User: The target is a DUF3892 domain-containing protein from Pseudomonas: MTEYYVTAVRHNKEDSRIIALQVRRRILEEQKVGPRVGSSREFIADLISSKTATFKTATYNKQKKFWEAGALVHVVGDNFLSTDRNDETKDNLGELPPF

The starting binder is a nanobody: QVQLVESGGGLVQAGDSLRLSCAASGRDSSLYNIAWFRQAPGKEREFVAAIKTSDGSTYYADSVRGRFTISKDNAKNTVNLRMNSLKSEDTAIYYCAAFLTDFDDGGPPHFIFEYWGQGTQVTVSS

Folding the sequences together gives this model.
């Protein structure tokens, strides 16, 4: 199963729904992380639901100048993306920056 | 799925030496790079040292360079931090962390920390 970090999100202006995610592939056998790639929310949700790939948030600590892996992304409710399985009414990937 | 367990902390006198160990277990645990961080009371967690598993390259914070040595024991899958010439300002909880880097793609390398240990207390009395 392919593993990715989610590093940024793009929201629809009108309803604040996620429309795109910036992701980076975890290349564990080389101890590295791949380049930044944008993808649609719909494609990411499909990969999660089909169990083809997993996605985990990663956040940058500006004070320490490093990234920290966050939580696993789930598909909840009406095809929302969330790190919180308990709130099925909205997208929620925490404090990810726009891109 | 990776578990990191620190050991070797304790109470020592200024000028003493101490050896911390970070034992990594779980699936693919040997593939991660290992770093040490520390957090003193009332301060933010700060980087201490790191070792890359691919080539054994080491990195040190300026405050510990020349006094601390990080090394890997591949047979035991442990990473050790030898701390010499300890000072009272080295008093902290020491954490090991497992991380990945991006390789140079036109910018400075980034560390992405995925797993953290629970920490071990080091106290240096004067």
């Amino acid at each position: 199963m392919t593993e990715y970090y989610v590093t940024a999100v793009r929201h629809n202006k009108e309803d604040s729904r996620i429309i795109a995610l910036q992701v980076r592939r975890r290349i564990l056998e080389e101890q590295k992380v791949g380049p930044r790639v944008g993808s649609s929310r719909e494609f990411i949700a499909d990969l999660i639901s089909s169990k083809t790939a997993t996605f985990k948030t990663a956040t940058y600590n500006k004070q320490k100048k490093f990234w920290e892996a966050g939580a696993l992304v789930h598909v909840v409710g009406d095809n929302f993306l969330s790190t919180d399985r308990n709130d099925e009414t909205k997208d929620n990937l925490g404090e990810l920056p726009p891109f | 799925q990776v578990q990191l367990v620190e050991s070797g902390g304790g109470l020592v006198q200024a000028g003493d030496s101490l050896r911390l160990s970070c034992a990594a277990s779980g699936r693919d645990s040997s593939l991660y790079n290992i770093a040490w961080f520390r957090q003193a009371p009332g301060k933010e967690r700060e980087f201490v040292a790191a070792i890359k598993t691919s080539d054994g390259s080491t990195y040190y914070a300026d405050s510990v360079r020349g006094r601390f040595t990080i090394s890997k024991d591949n047979a035991k899958n442990t990473v050790n931090l030898r701390m010499n010439s300890l000072k009272s300002e080295d008093t902290a909880i020491y954490y090991c962390a497992a991380f990945l880097t991006d390789f140079d793609d036109g910018g400075p390398p980034h560390f992405i920390f995925e797993y953290w240990g629970q920490g071990t207390q080091v106290t240096v009395s004067s």

Where does it sit on the target?

Advisor: Mostly on the target's strands. With each chain numbered sequentially, the binder's CDR3 pairs its backbone with target Q31 and V33 along one stretch, and W67 and A69 along another. CDR1 rests against the target's helical L28, CDR2 reaches Q31, and the framework meets K64, F66 and E68. Every structure here, like every gain, loss or neutral effect, is computed rather than measured.

Each variant is compared with the template, meaning the best design so far.

User: Label the binder's S54T variant as gain, loss or neutral for predicted binding.

Advisor: Neutral. In CDR2, S54 only grazes target Q31, while threonine hydrogen-bonds to it and packs against it. Binder F103 and W116 lose their packing on target K32 and F66, which may offset this. The starting design remains the template.

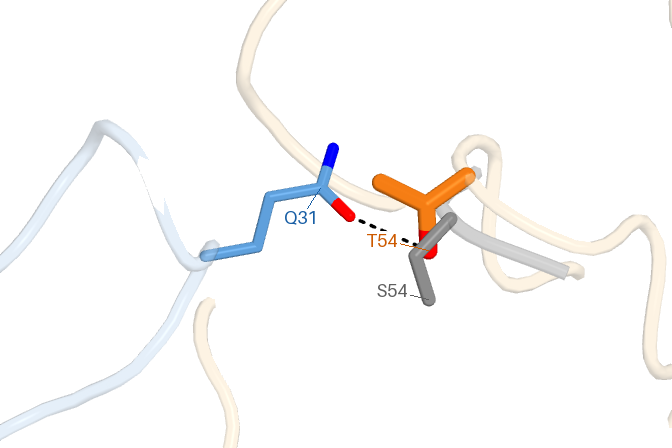
S54T beside target Q31, with the old side chain gray, the new one orange and target residues blue. Only one of the repeated predictions is pictured each time, with dashes for its possible hydrogen bonds; only those that persist from model to model count as bonds in the text.

User: Gain, loss or no change from I112P?

Advisor: A predicted loss, so isoleucine stays. In CDR3, I112 lies against target Y5, V33 and W67; with proline, the complex cannot be placed reliably. Proline probably gives up hydrophobic contact and distorts the backbone between two binder residues that pair with the target strand.

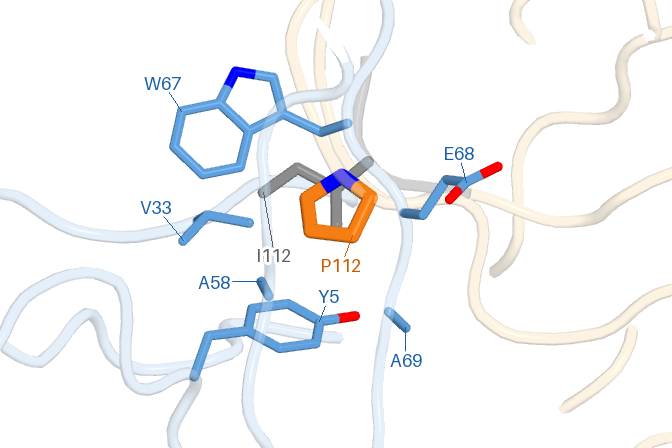
I112P among target Y5, V33, A58, W67, E68 and A69.

User: Is predicted binding preserved, improved or reduced following F111T?

Advisor: Preserved. F111 in CDR3 forms a backbone hydrogen bond with target W67, which threonine only brushes. Contacts elsewhere come and go, perhaps balancing out: binder I112, for example, trades target V33 for A69. The template is unchanged.

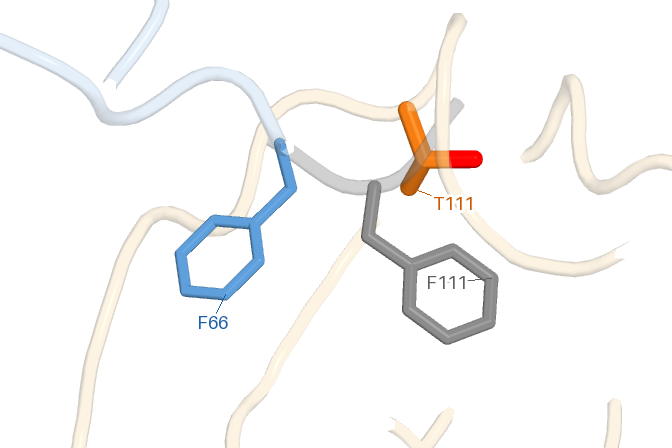
F111T near target F66.

User: Does E114Y make this a better binder?

Advisor: No, it is predicted to be far worse, and is dropped. E114 in CDR3 forms salt bridges with target R26 and K56, hydrogen-bonds to Y5 and rests on A69. The tyrosine variant has no dependable pose. A bulky neutral ring is likely a poor substitute for a carboxylate between two positive charges.

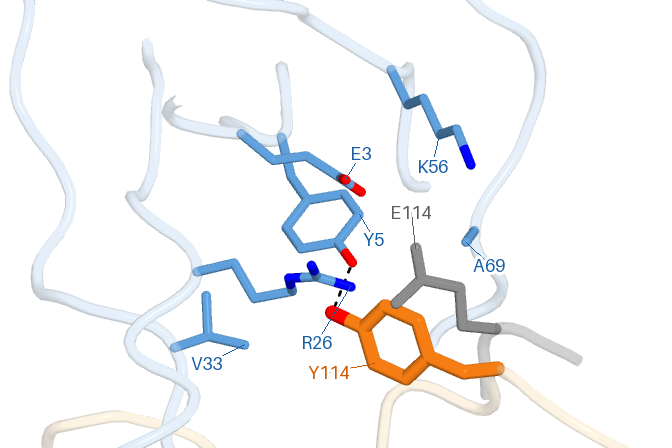
E114Y with target residues including Y5, R26, K56 and A69.

User: How would you label L100T: gain, loss or neutral?

Advisor: Neutral, as modelled. L100 in CDR3 nestles against target L28, Q31 and V33, whereas threonine only skims Y5, L28 and Q31. Neighbouring binder T101 also loses its backbone bonds to the target. The contacts don't explain why this is tolerated. The template keeps leucine.

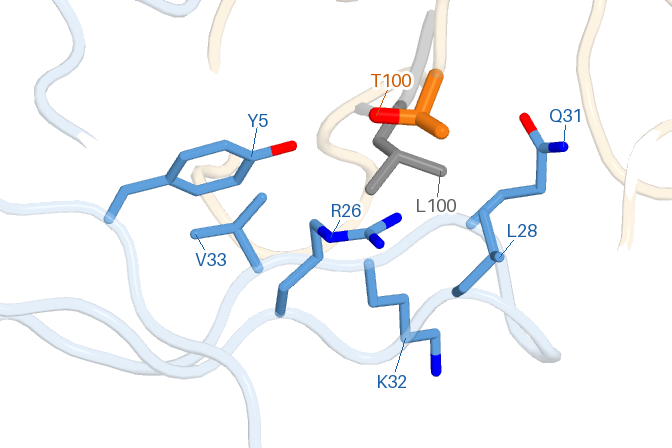
L100T amid target Y5, R26, L28, Q31, K32 and V33.

User: Gain, loss or no change from Y32W?

Advisor: A predicted gain. In CDR1, Y32 hydrogen-bonds to target R26 and leans on L28. Tryptophan gives up that bond and packs against both, and its broader ring plausibly covers the arginine and leucine better. Elsewhere, binder H110 meets target Y60, while binder W116 comes off target F66. Y32W enters the template.

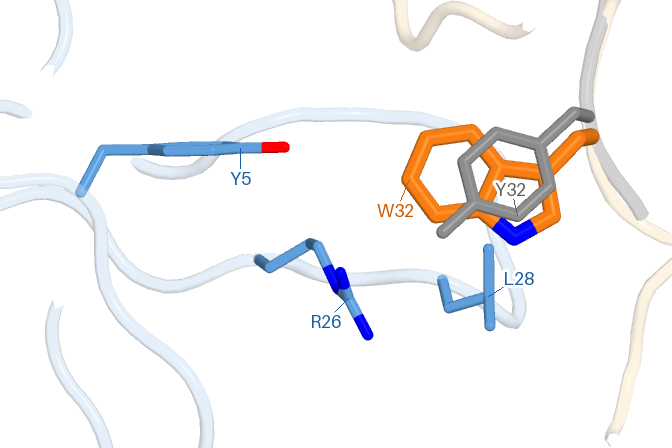
Y32W beside target Y5, R26 and L28.

User: Following D104I, is modelled binding preserved, improved or reduced?

Advisor: Preserved. D104 in CDR3 has only marginal contact with target R24, and isoleucine finds no lasting partner, so little seems at stake in this template. Aspartate stays.

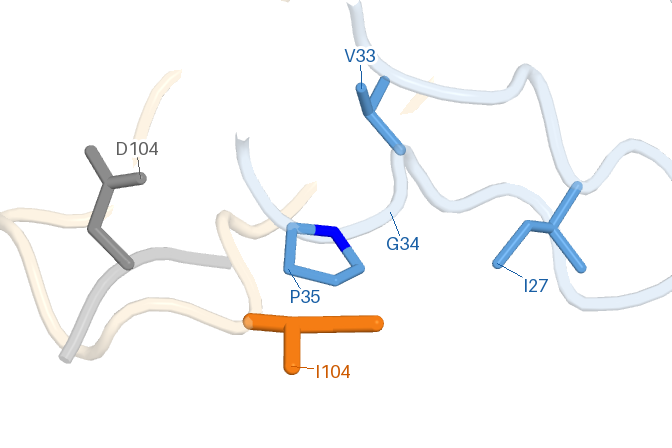
D104I near target I27, V33, G34 and P35, with the old binder laid onto the new pose.

User: Is T101I expected to make a better binder?

Advisor: No, it's about the same, and is not adopted. T101 in CDR3 pairs its backbone with target Q31 and V33, and its hydroxyl bonds to the Q31 backbone. Isoleucine keeps only the backbone pairing with Q31. A new salt bridge from binder R45 to target E68 may compensate.

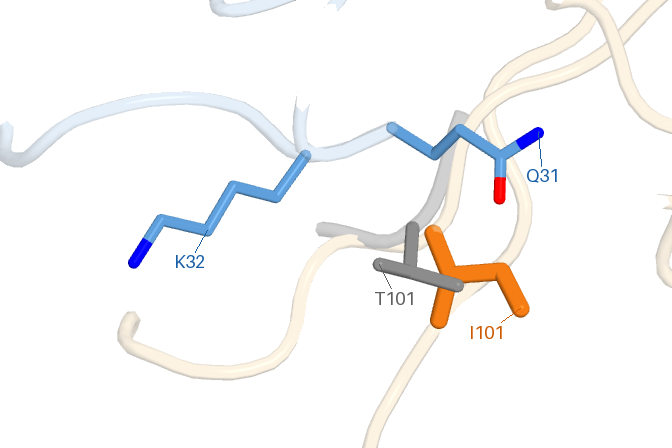
T101I next to target Q31 and K32.

User: Label S54G as gain, loss or neutral.

Advisor: Neutral, by prediction. In the current template, S54 hydrogen-bonds to target Q31, which glycine hardly reaches. With threonine also neutral earlier, this CDR2 bond appears to matter little. Serine remains.

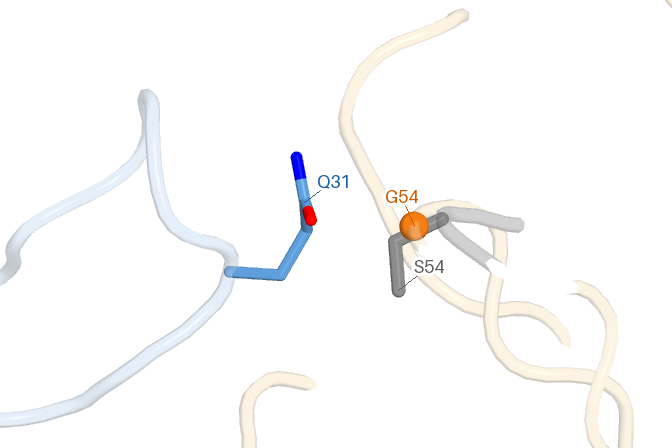
S54G beside target Q31.

User: Gain, loss or no change from F111L?

Advisor: No change is predicted. Leucine retains the backbone bond to target W67, although binder R45 loses a hydrogen bond to target K64. Together with F111T, this suggests the aromatic ring is dispensable. The template stays as it is.

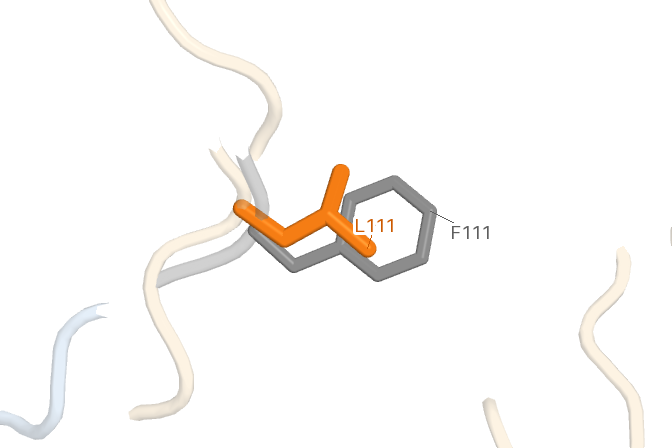
F111L, with no target residue near enough to be drawn.

User: Is computed binding preserved, improved or reduced with Y115F?

Advisor: Preserved. Y115, at the end of CDR3, lightly touches target R26 and K56, and phenylalanine just brushes K56. The hydroxyl seems to contribute little, and the mutation is not carried forward.

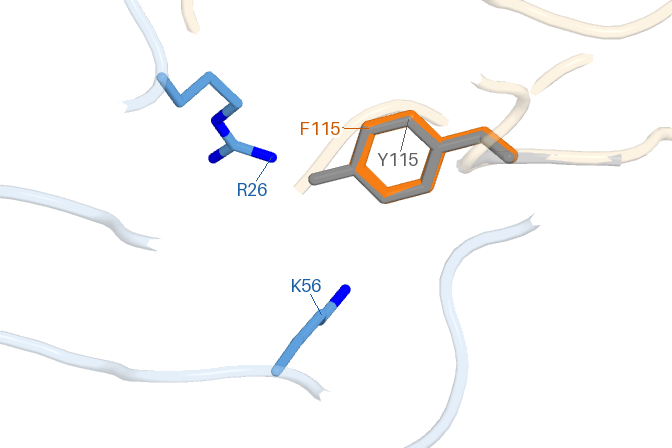
Y115F near target R26 and K56.

User: Does Y115S make it a better binder?

Advisor: No, it's predicted to be much the same. Serine loses tyrosine's faint contacts, and binder E114 stops packing against target Y5 and A69. A new salt bridge between binder R27 and target E3 may make up the difference. Tyrosine stays.

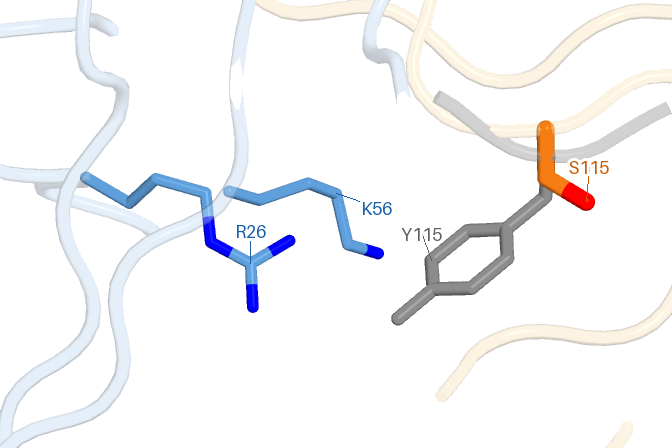
Y115S near target R26 and K56.

User: Which label fits H110Y: gain, loss or neutral?

Advisor: Gain, in the predictions, so H110Y joins the template. The local contacts don't explain it: H110 in CDR3 rests on target Y60, while tyrosine only grazes W67. The benefit may be indirect, since binder E44 and F103 gain packing on target K64 and I27, though binder T101 loses a hydrogen bond to target Q31.

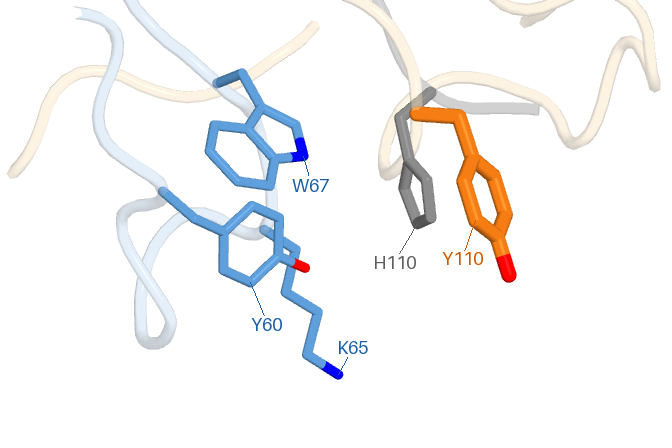
H110Y among target Y60, K65 and W67.

User: Gain, loss or no change from D102Y?

Advisor: A computed loss, and it is set aside. D102 in CDR3 now only skims target R24, K32 and V33. Tyrosine presses against R24, V33 and W67, and binder D104 gains salt bridges to target R24 and R36. However, binder F103 loses its packing on target I27 and K32. Accommodating the large ring may cost the loop more than the new contacts return.

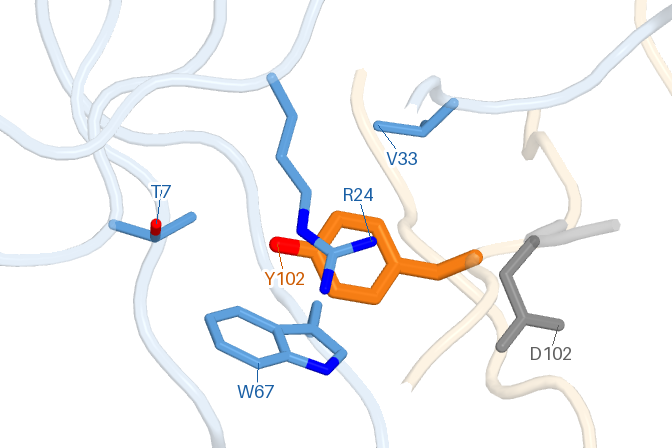
D102Y with target T7, R24, V33 and W67.

User: Is predicted binding preserved, improved or reduced following D102T?

Advisor: Reduced, so the template holds. Threonine replaces aspartate's light contacts with packing on target R24 alone. Binder F103 gains contacts with target V33 and G34, while binder E44 loses packing on target K64. The cause is unclear, but threonine may be too small and polar to use the nearby hydrophobic surface in exchange for the lost charge.

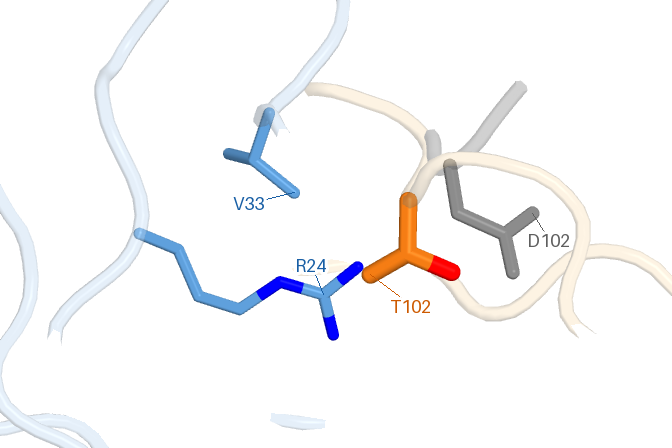
D102T beside target R24 and V33.

User: Does D102I make this a better binder?

Advisor: Yes, it is predicted to, and it enters the template. Where aspartate made glancing contacts, isoleucine settles on target V33 and W67. Binder D104 gains salt bridges to target R24 and R36, and binder S54 bonds to target Q31, although binder F103 and I112 lose some packing. Tyrosine reaches the same surface and brings the same bridges, so the difference probably lies in the fit of a medium-sized, nonpolar side chain.

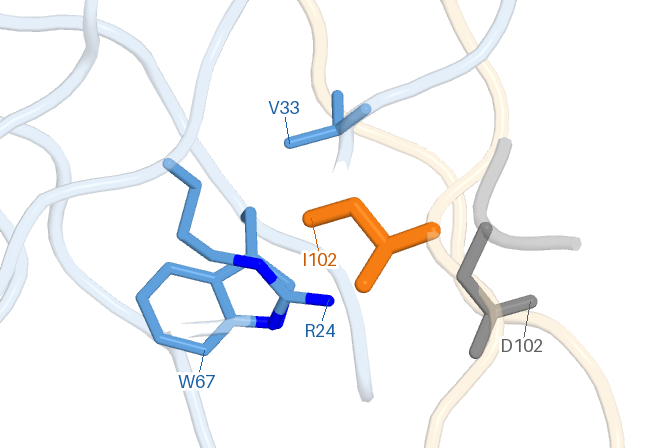
D102I beside target R24, V33 and W67.

User: Label I112F as gain, loss or neutral for modelled binding.

Advisor: Gain. In this template, I112 contacts target Y5, W67 and E68. Phenylalanine spans Y5, V33, A58, W67 and A69, apparently filling this aromatic and aliphatic patch more fully, without proline's backbone constraint. Binder N33 also gains a hydrogen bond to target Q31, and binder I102 reaches target R24. I112F is carried forward.

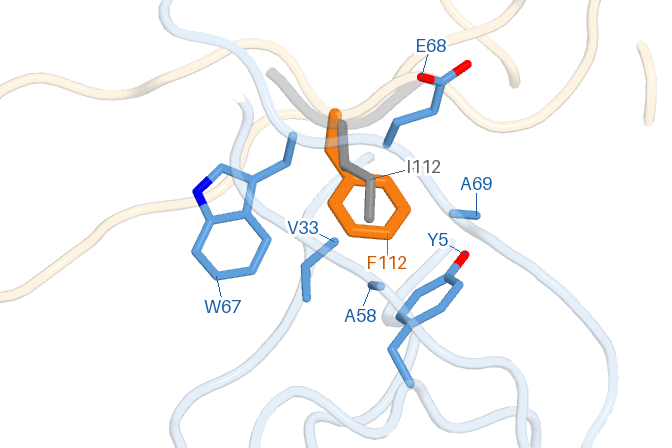
I112F among target Y5, V33, A58, W67, E68 and A69.

User: Gain, loss or no change from Y115V?

Advisor: No change is predicted, and tyrosine stays. Valine gives up the slight contacts with target R26 and K56 and makes no stable ones. Elsewhere, binder Q1 bonds to target K56 and binder F37 leaves target F66, among other shifts. As with phenylalanine and serine, the side chain here seems to matter little.

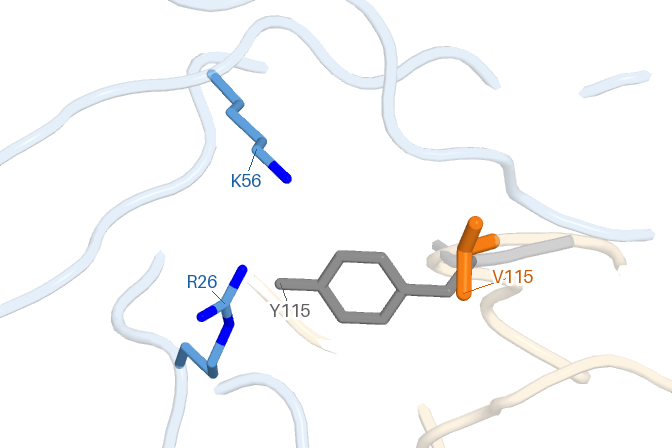
Y115V near target R26 and K56.

User: Which design is best overall?

Advisor: The one carrying Y32W, D102I, H110Y and I112F. It is predicted to bind far better than the start, with a confidently modelled interface. Its sequence is: QVQLVESGGGLVQAGDSLRLSCAASGRDSSLWNIAWFRQAPGKEREFVAAIKTSDGSTYYADSVRGRFTISKDNAKNTVNLRMNSLKSEDTAIYYCAAFLTIFDDGGPPYFFFEYWGQGTQVTVSS

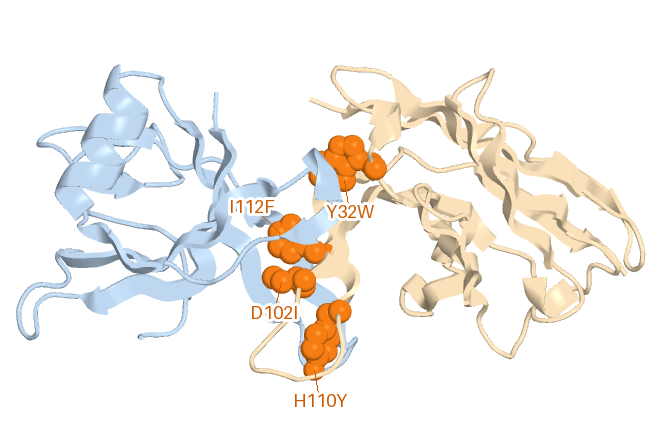
The whole final complex, with the target pale blue, the binder pale orange and the side chains that differ from the start as orange spheres.

User: What does this target want from a binder?

Advisor: The predictions favor a CDR3 that pairs its backbone with the target's strands and covers the hydrophobic surface around target V33 and W67. That means phenylalanine at binder position 112 and a medium-sized nonpolar residue, isoleucine, at 102. They also favor keeping binder E114 between target R26 and K56, and placing tryptophan at binder 32 over target R26 and L28. Binder Y110 helps for less certain reasons, though it lies against target Y60 and W67 in the final model.

Binder positions 54, 100, 101, 104, 111 and 115 tolerate the mutations tried without benefit, but the result for D104 predates its salt bridge to target R36. The predictions argue against proline at 112, tyrosine or threonine at 102 and, most strongly, exchanging the glutamate at 114 for tyrosine.